# A minibinder against TsaB

The target is TsaB from the Bacteroidota/Chlorobiota group, the dimerization subunit of the tRNA (adenosine(37)-N6)-threonylcarbamoyltransferase complex. The site is a mostly helical surface that mixes hydrophobic side chains with small polar and charged ones.

Target sequence, which may cover only one domain: MTLLALETATATCGVAVLREGGVVAQAHLHRPHVHSERLTPLVEEVLRHADASSAELDAVAVSEGPGSYTGLRIGVSTAKGWALSADAALVGVPTLEAYAARVRPMAAPGDVVCALLDARRDEVYAGAYRVTTDDVTEHAPTKALPVEALPDWMEGVPGRLWLVGDGAPKSRESLAALDAPQTLVPSDELPPSAARVARRGRQRLAAENPDDVATFEPLYVKDVHATPAPSPFA

Starting design, a minibinder of 77 residues: SNIDDIVMGKAAAELFKALGDGPSFDVRPGRDEKGNPIATLVVTNATEEDIAITREMYKDANIKIIVKGDVITLSVR

Co-folded model of the target and the binder:
């Protein structure tokens, strides 16, 4: 199985290729405003380093959101193009779930990972995931909400509360109301990863049917604003 | 060919850069004149200026452009 993964929901423009033994090549750009120019060349370069042609793809995994409106549009359109080209399966991966899965190797079972992306003003895109021995599972649902609503949005934390993402610093004080020790992970030390999108995509394909390429669209949890949100990197 | 279908994903990124986020972009399955499956790029809410820019960008490319109202459909010829 050869799987291409794309991560563009944030400032990260990431690509990974996964084969039977795991991720064989990946590349990430952590720069604002580069997705439209750099994603396709990055895919071509990563495929080349993986000694894979586009025709060999069995699946394309894409970070589906929430996140940057602009980044999600580019990532999803690109993923659909590659999936159609290869007659490959398409699978959406919840952005915050894949992000939380990055923390699992550093955490203990019973810890909670709170993935938080900046959603302008005093709002965040938030998702919380309970760490298990082998995986992460939903602890609180993905939502766009005010920072002050975070303590009421999730139940108690049995272990440590891990805060990740560019929305984590502004959420820290509000989440201190939960009776749990906290670890704030600096966003530049643990950015989102296309390699995690690849692993989650493979896992989802093993458990579920792929998404319909014709109808698949990004998850837009924040659709109450009158104008499209600018890139979180503007 | 498979390479030509990949072109629609690339075209989405190029058009987003040129047109901004006013119009919407979606890559969809479609069929050519012979009934073969192809990828198409559908641009909705396109202005007359967006249409003109799109035609100019792809005038020398092997890209079919169909315009119906404010909808642009691109595919490989």
């Amino acid at each position: 199985m050869t799987l291409l993964a794309l991560e563009t929901a944030t400032a990260t423009c990431g690509v990974a290729v996964l084969r039977e033994g795991g991720v064989v090549a990946q590349a990430h750009l952590h720069r604002p405003h580069v997705h439209s120019e750099r994603l396709t060349p990055l895919v071509e370069e990563v495929l080349r380093h993986a000694d894979a042609s586009s025709a060999e793809l069995d699946a394309v995994a894409v970070s589906e959101g929430p996140g940057s409106y602009t980044g999600l549009r580019i990532g999803v359109s690109t993923a659909k193009g590659w999936a159609l080209s290869a007659d490959a399966a398409l699978v959406g991966v919840p952005t915050l779930e894949a992000y939380a899965a990055r923390v699992r190797p550093m955490a203990a079972p019973g810890d909670v990972v709170c993935a938080l992306l900046d959603a302008r003003r005093d709002e965040v895109y938030a998702g919380a995931y309970r760490v298990t021995t082998d995986d992460v599972t939903e602890h609180a649902p993905t939502k766009a909400l005010p920072v002050e609503a975070l303590p009421d949005w999730m139940e108690g934390v049995p272990g440590r509360l891990w805060l990740v993402g560019d929305g984590a610093p502004k959420s820290r004080e509000s989440l201190a109301a939960l009776d749990a020790p906290q670890t704030l992970v600096p966003s530049d030390e643990l950015p989102p990863s296309a390699a995690r999108v690849a692993r989650r995509g493979r896992q989802r394909l093993a458990a579920e049917n792929p998404d319909d390429v014709a109808t698949f669209e990004p998850l837009y949890v924040k659709d109450v604003h009158a104008t499209p949100a600018p890139s979180p990197f503007a | 060919s498979n390479i030509d279908d990949i072109v629609m994903g690339k075209a989405a990124a190029e058009l987003f850069k040129a047109l901004g986020d006013g119009p919407s972009f979606d890559v969809r399955p479609g069929r050519d004149e012979k009934g073969n499956p192809i990828a198409t790029l559908v641009v909705t809410n396109a202005t007359e200026e967006d249409i003109a820019i799109t035609r100019e960008m792809y005038k020398d490319a092997n890209i079919k452009i169909i315009v119906k109202g404010d909808v642009i459909t691109l595919s490989v010829r």

All structures and effects described here are computed, and none comes from experiment. Each candidate is made from the reference, meaning the best design so far, and is compared with it.

In the starting design, binder helix 1 runs from the target's W82 and S85, past T40, to S36, E37, T70 and I74. Binder strand 1 lies alongside it, meeting the target's S77, K80, L84 and A214.

## Helix 1 and the adjoining loop

The first candidate changes D to Y at position 5, in helix 1, and computed binding goes up sharply. The aspartate rests against the target's S85 alone, whereas the tyrosine also covers G81 and L84. A broad ring plausibly suits the flat patch that a glycine leaves on a helix. The pose shifts too: binder F16 gains the target's Y69 and binder K17 gains S36, while binder V27 and P29 give up their contacts with the target's S77, K80 and A214. This candidate becomes the reference.

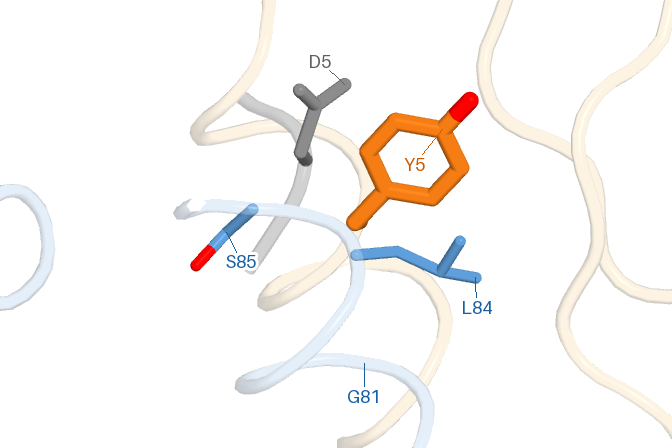
D to Y at position 5, with the old side chain in gray, the new one in orange and target residues G81, L84 and S85 in blue. Only one of the repeated predictions is pictured each time, with dashes for its possible hydrogen bonds; only those that persist from model to model count as bonds in the text.

With G to E at position 9, one turn along the helix, the design ranks far worse. The glycine only grazes the target's S77 and T78, and the glutamate variant cannot be placed reliably on the target. The likely reason is that the helices approach too closely here to admit a long, charged side chain. Glycine stays.

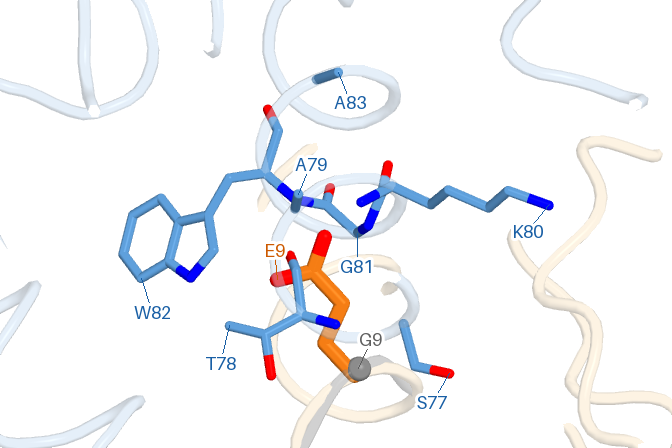
G to E at position 9, laid onto the earlier design's pose, with target residues S77 through A83.

The next candidate pairs K to I at position 10, in helix 1, with D to S at position 21, in the following loop. The predicted effect is strongly negative. In the reference, binder K10 lies against the target's T40 and binder D21 against its Y69. The variant has no dependable pose, so there are no new contacts to compare and neither mutation can be blamed alone. Both are dropped.

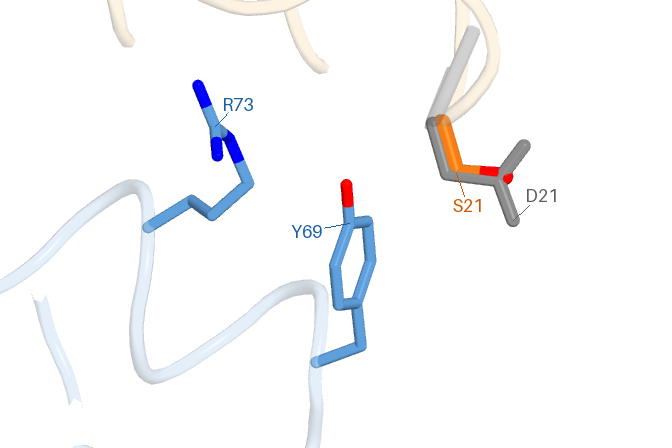
D to S at position 21, with target residues Y69 and R73.

Combining I to E at position 3 with K to V at position 17, at opposite ends of helix 1, gives a design that ranks better. Position 3 goes from no lasting contact to a light brush with the target's S54 and S85. At position 17, the lysine's contacts with the target's S36 and E37, including a salt bridge to E37, give way to valine packing against the target's I74. The pose moves, bringing binder V27 onto the target's L84 and breaking the salt bridge from binder D26 to the target's K80. Hydrophobic packing may outweigh the lost charge pairs, though the two mutations' effects cannot be separated. Both enter the reference.

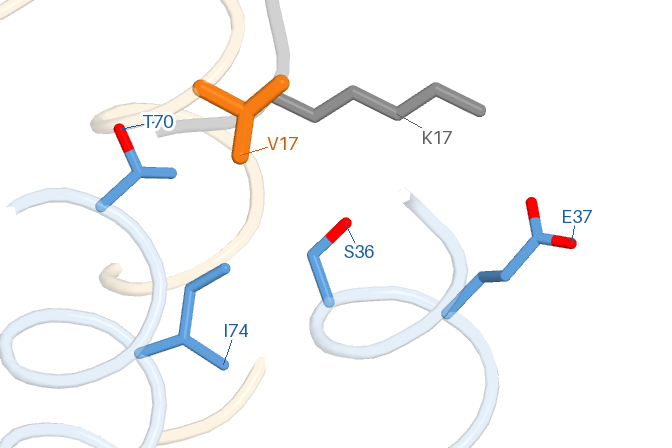
K to V at position 17, with target residues S36, E37, T70 and I74.

## Helix 2 and the C-terminal end of helix 1

Changing R to I at position 55, in helix 2, leaves computed binding about level. Neither side chain keeps up any contact with the target, which fits that result. The reference retains arginine.

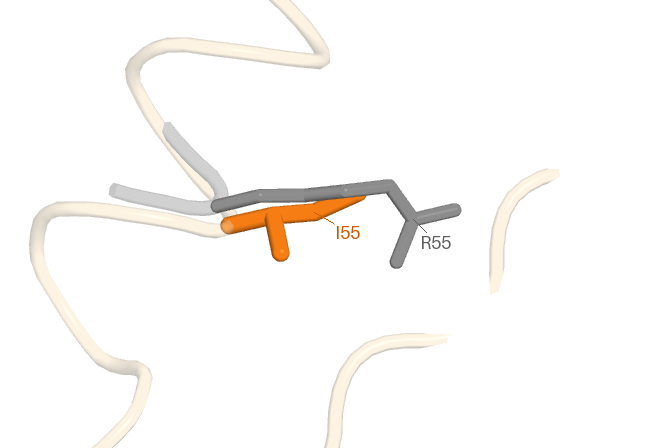
R to I at position 55, with no target residue near enough to be drawn.

Computed binding goes down steeply with F to D at position 16, in helix 1. The phenylalanine sits against the target's Y69, T70 and R73, while the aspartate variant yields no trustworthy pose. An acid might seem a natural partner for that arginine, but a short, charged group probably loses packing and is costly to strip of water. The mutation is set aside.

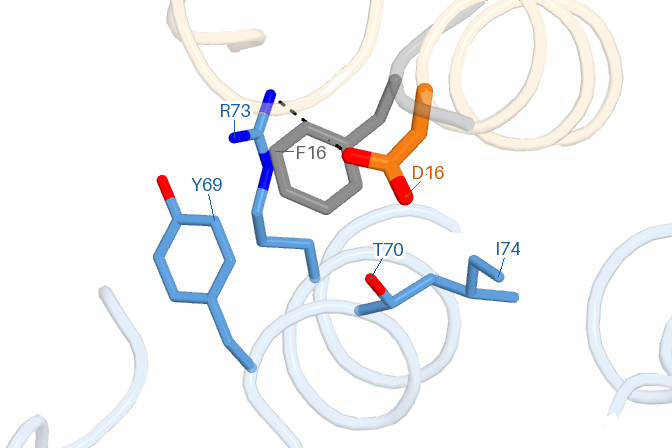
F to D at position 16, with target residues Y69, T70, R73 and I74.

A candidate carrying E to I at position 14 and V to S at position 17 ranks worse. Where the glutamate only skims the target's S36, the isoleucine leans on its E37. The serine hydrogen bonds to the target's S36 in place of the valine's contact with I74. Losing that hydrophobic contact may be the cost, but position 14 could also be responsible. Neither mutation is kept.

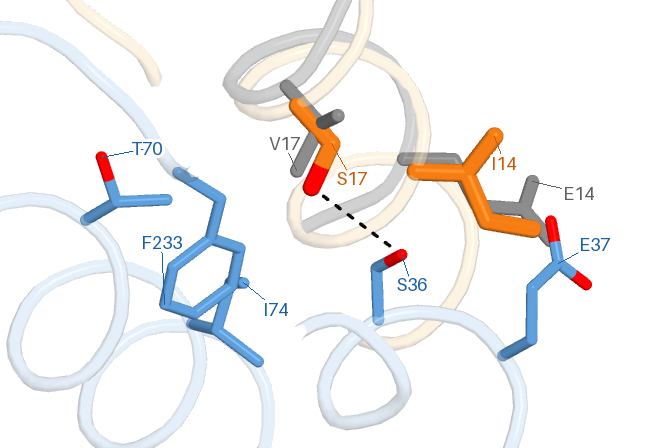
V to S at position 17 and E to I at position 14, with target residues S36, E37, T70, I74 and F233.

For F to H at position 16, the predicted effect is positive. The phenylalanine offers only packing, against the target's Y69, T70 and R73. Histidine lies against the target's R73 and I74 and hydrogen bonds to R73 and S77, so a smaller ring with polar atoms seems to suit this mixed surface. Elsewhere, binder V17 loses the target's I74 and binder V27 loses L84. The histidine design becomes the reference.

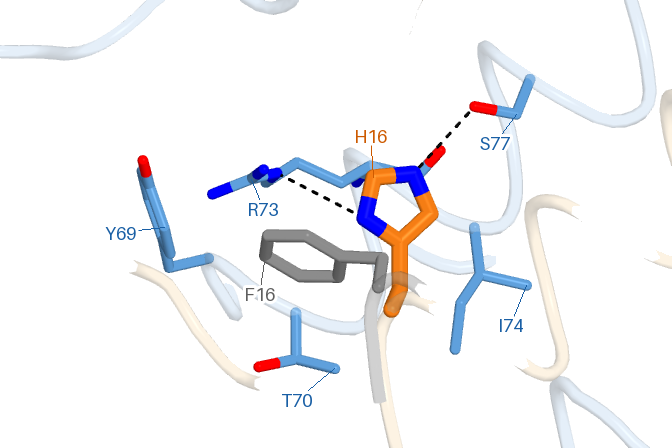
F to H at position 16, with target residues Y69, T70, R73, I74 and S77.

After H to Q at position 16, computed binding goes up. Glutamine lacks the histidine's hydrogen bond to the target's S77, but it keeps the one to R73, still packs against R73 and I74, and reaches T70. The target's R73 also gains a backbone hydrogen bond with binder D21 and a contact with binder F25. A flexible side chain may let the neighbouring loop settle around the arginine. Glutamine is carried forward.

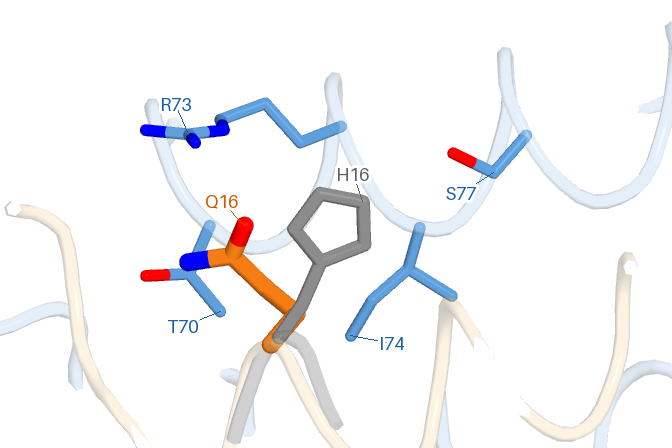
H to Q at position 16, with target residues T70, R73, I74 and S77.

Two mutations in helix 1, V to I at position 7 and Q to I at position 16, together rank better. Position 7 has no sustained contact before or after. Binder I16 stays against the target's R73 and I74, without the glutamine's hydrogen bond or its contact with T70. The target's R73 now makes a backbone hydrogen bond with binder G20 and a salt bridge with binder D21, replacing its backbone bond with D21 and its contact with F25. One reading is that the loop satisfies the arginine's polar end while isoleucine supplies compact packing, although position 7 may contribute indirectly. Both mutations join the reference.

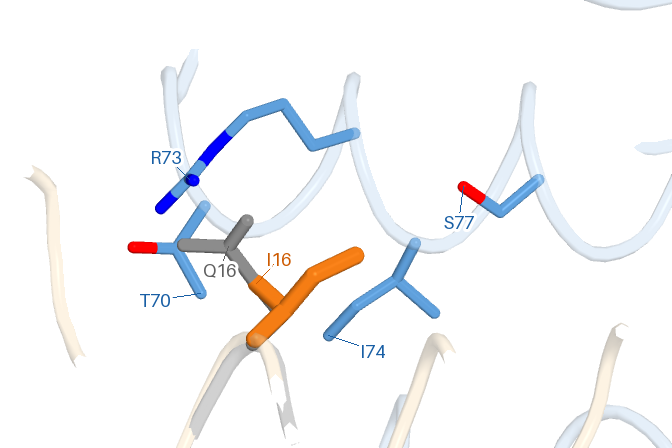
Q to I at position 16, with target residues T70, R73, I74 and S77.

## The loop, helices and strands

The candidate with D to G at position 21 ranks about the same as the reference. The aspartate touches the target's Y69 and forms a salt bridge with R73, whereas glycine makes only glancing contact with Y69, R73 and P228. The salt bridge apparently adds little, perhaps because water competes for both charges. Aspartate remains.

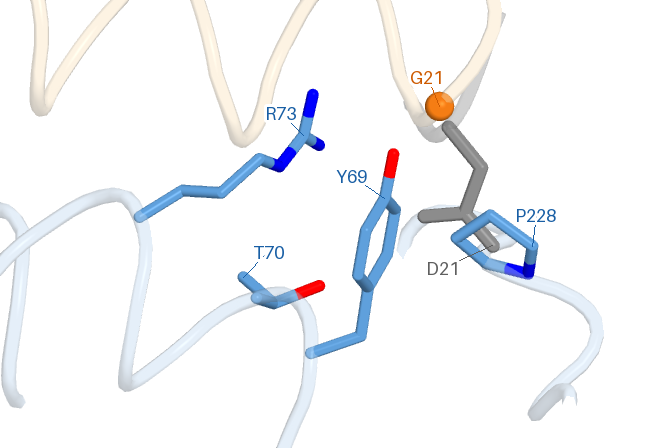
D to G at position 21, with target residues Y69, T70, R73 and P228.

In helix 1, K to F at position 10 has a roughly neutral predicted effect. The ring keeps the lysine's contact with the target's T40 and adds E37, a polar neighbour that probably offers it little. Lysine is retained, but it does not appear essential in this design.

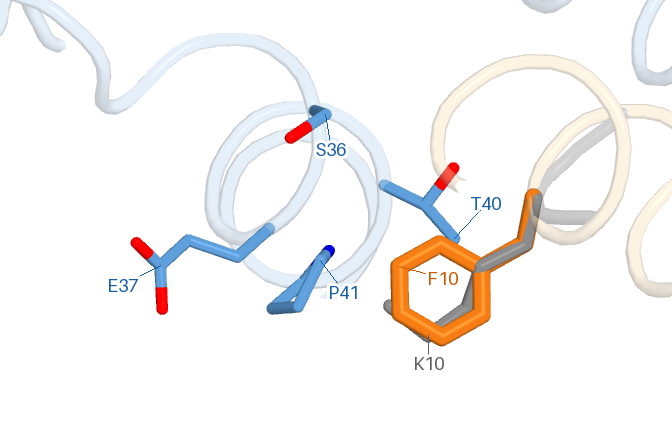
K to F at position 10, with target residues S36, E37, T40 and P41.

Made on the current reference, R to I at position 55 hardly moves computed binding. This helix 2 position still has no stable contact with the target, whether charged or hydrophobic, and the mutation is not adopted.

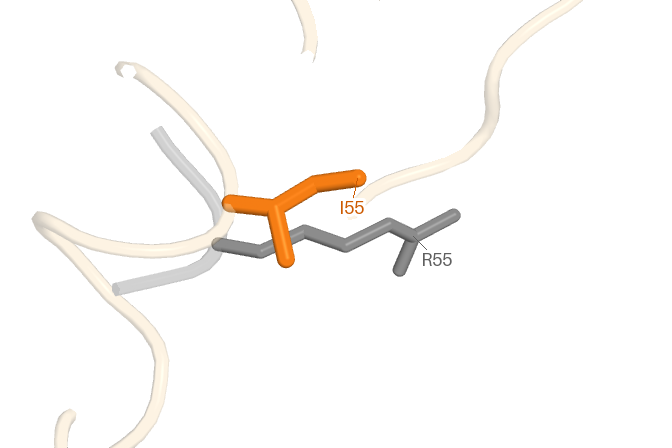
R to I at position 55, with no target residue within drawing distance.

Near the start of helix 1, N to V at position 2 leaves the ranking essentially unchanged. Both side chains rest on the target's S85, which suggests that this contact does not depend on the amide. The reference keeps asparagine.

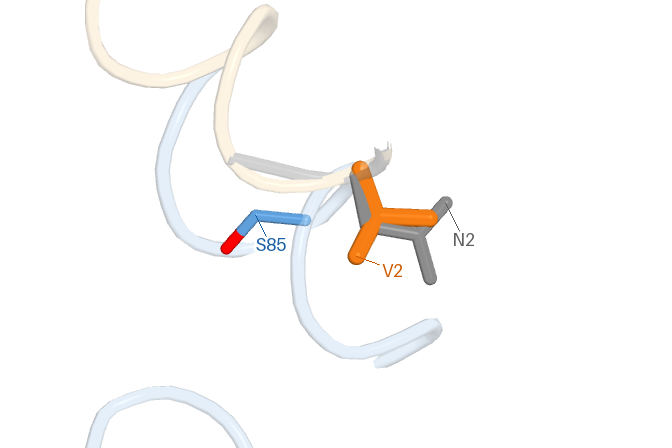
N to V at position 2, with target residue S85.

Computed binding holds about steady with P to I at position 29, in strand 1. Proline and isoleucine each present a nonpolar surface to the target's L84, and the larger residue finds no further partner. Proline stays.

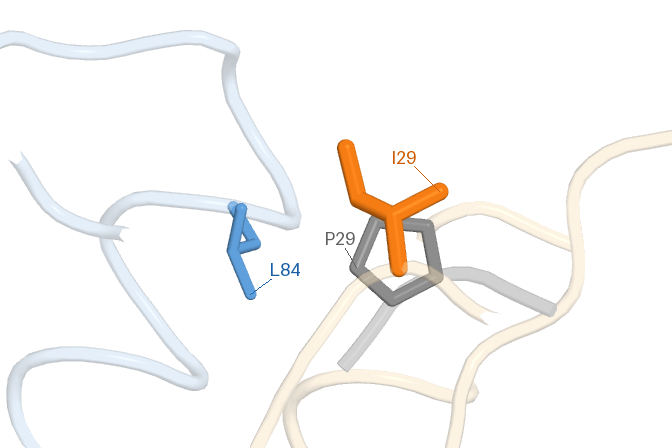
P to I at position 29, with target residue L84.

Together, R to I at position 55 and V to I at position 71, in strand 4, have no clear predicted effect. Neither position engages the target consistently, with the old side chains or the new. The reference is unchanged.

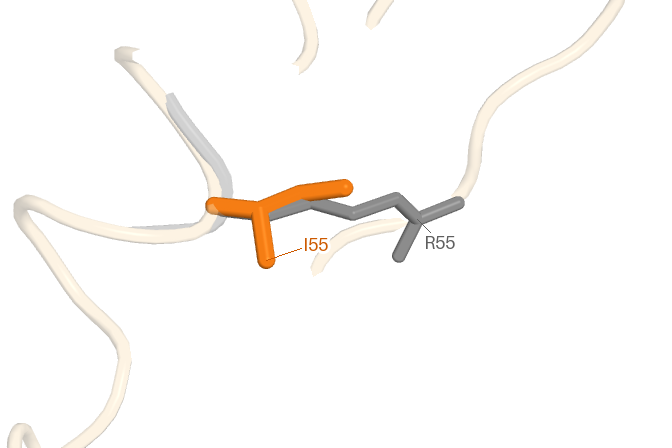
R to I at position 55, with no target residue close enough to show.

With D to N at position 21, the design ranks about level. Asparagine preserves the contact with the target's Y69 and replaces the salt bridge to R73 with a hydrogen bond, so the charge again seems dispensable. The mutation is not carried forward. Since positions 10 and 21 each tolerate other substitutions in this reference, the contacts leave the earlier large drop with isoleucine and serine unexplained.

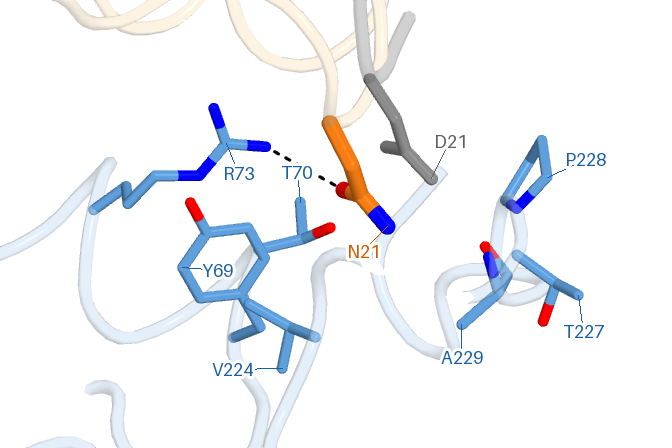
D to N at position 21, with target residues including Y69, T70, R73 and P228.

## The whole interface

The best design is the reference carrying E3, Y5, I7, I16 and V17. It ranks far better than the start, and its interface is predicted with confidence.

Final sequence: SNEDYIIMGKAAAELIVALGDGPSFDVRPGRDEKGNPIATLVVTNATEEDIAITREMYKDANIKIIVKGDVITLSVR

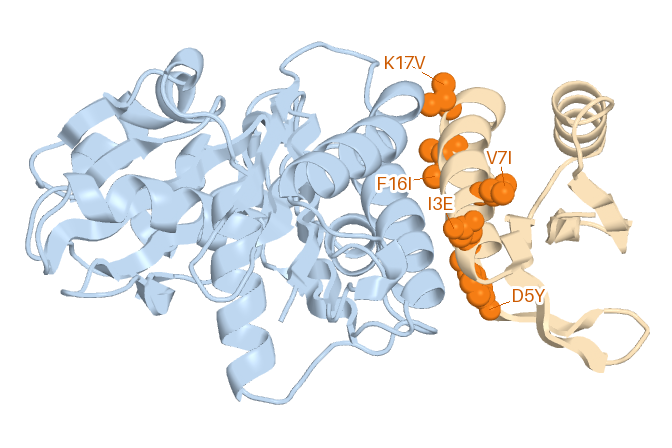
The final complex, with the target in pale blue, the binder in pale orange and the side chains that differ from the start as orange spheres.

The predictions favor a binder whose helix 1 packs closely at both ends of the site. At one end, they prefer tyrosine to aspartate at position 5, over the target's G81, L84 and S85, while binder I6 lies against W82 and S85. At the other, they favor an uncharged, medium-sized side chain at position 16, against the target's R73 and I74. Histidine ranks above phenylalanine and glutamine above histidine, and isoleucine, tested together with I7, ranks highest. Valine is favored at position 17, though only on the evidence of paired mutations.

Around these positions, binder K10 meets the target's T40, and binder A13 meets S36 and I74. The binder loop holds the target's R73 through the backbone of G20 and P23 and the side chain of D21. On strand 1, binder D26 once more pairs with the target's K80, and binder P29 covers L84. The single substitutions tried at binder positions 2, 10, 21, 29 and 55 make little predicted difference.

The predictions argue most clearly against acidic side chains where helix 1 lies close to the target: glutamate in place of glycine at position 9, and aspartate at position 16. They also disfavor the binder combinations I10 with S21 and I14 with S17.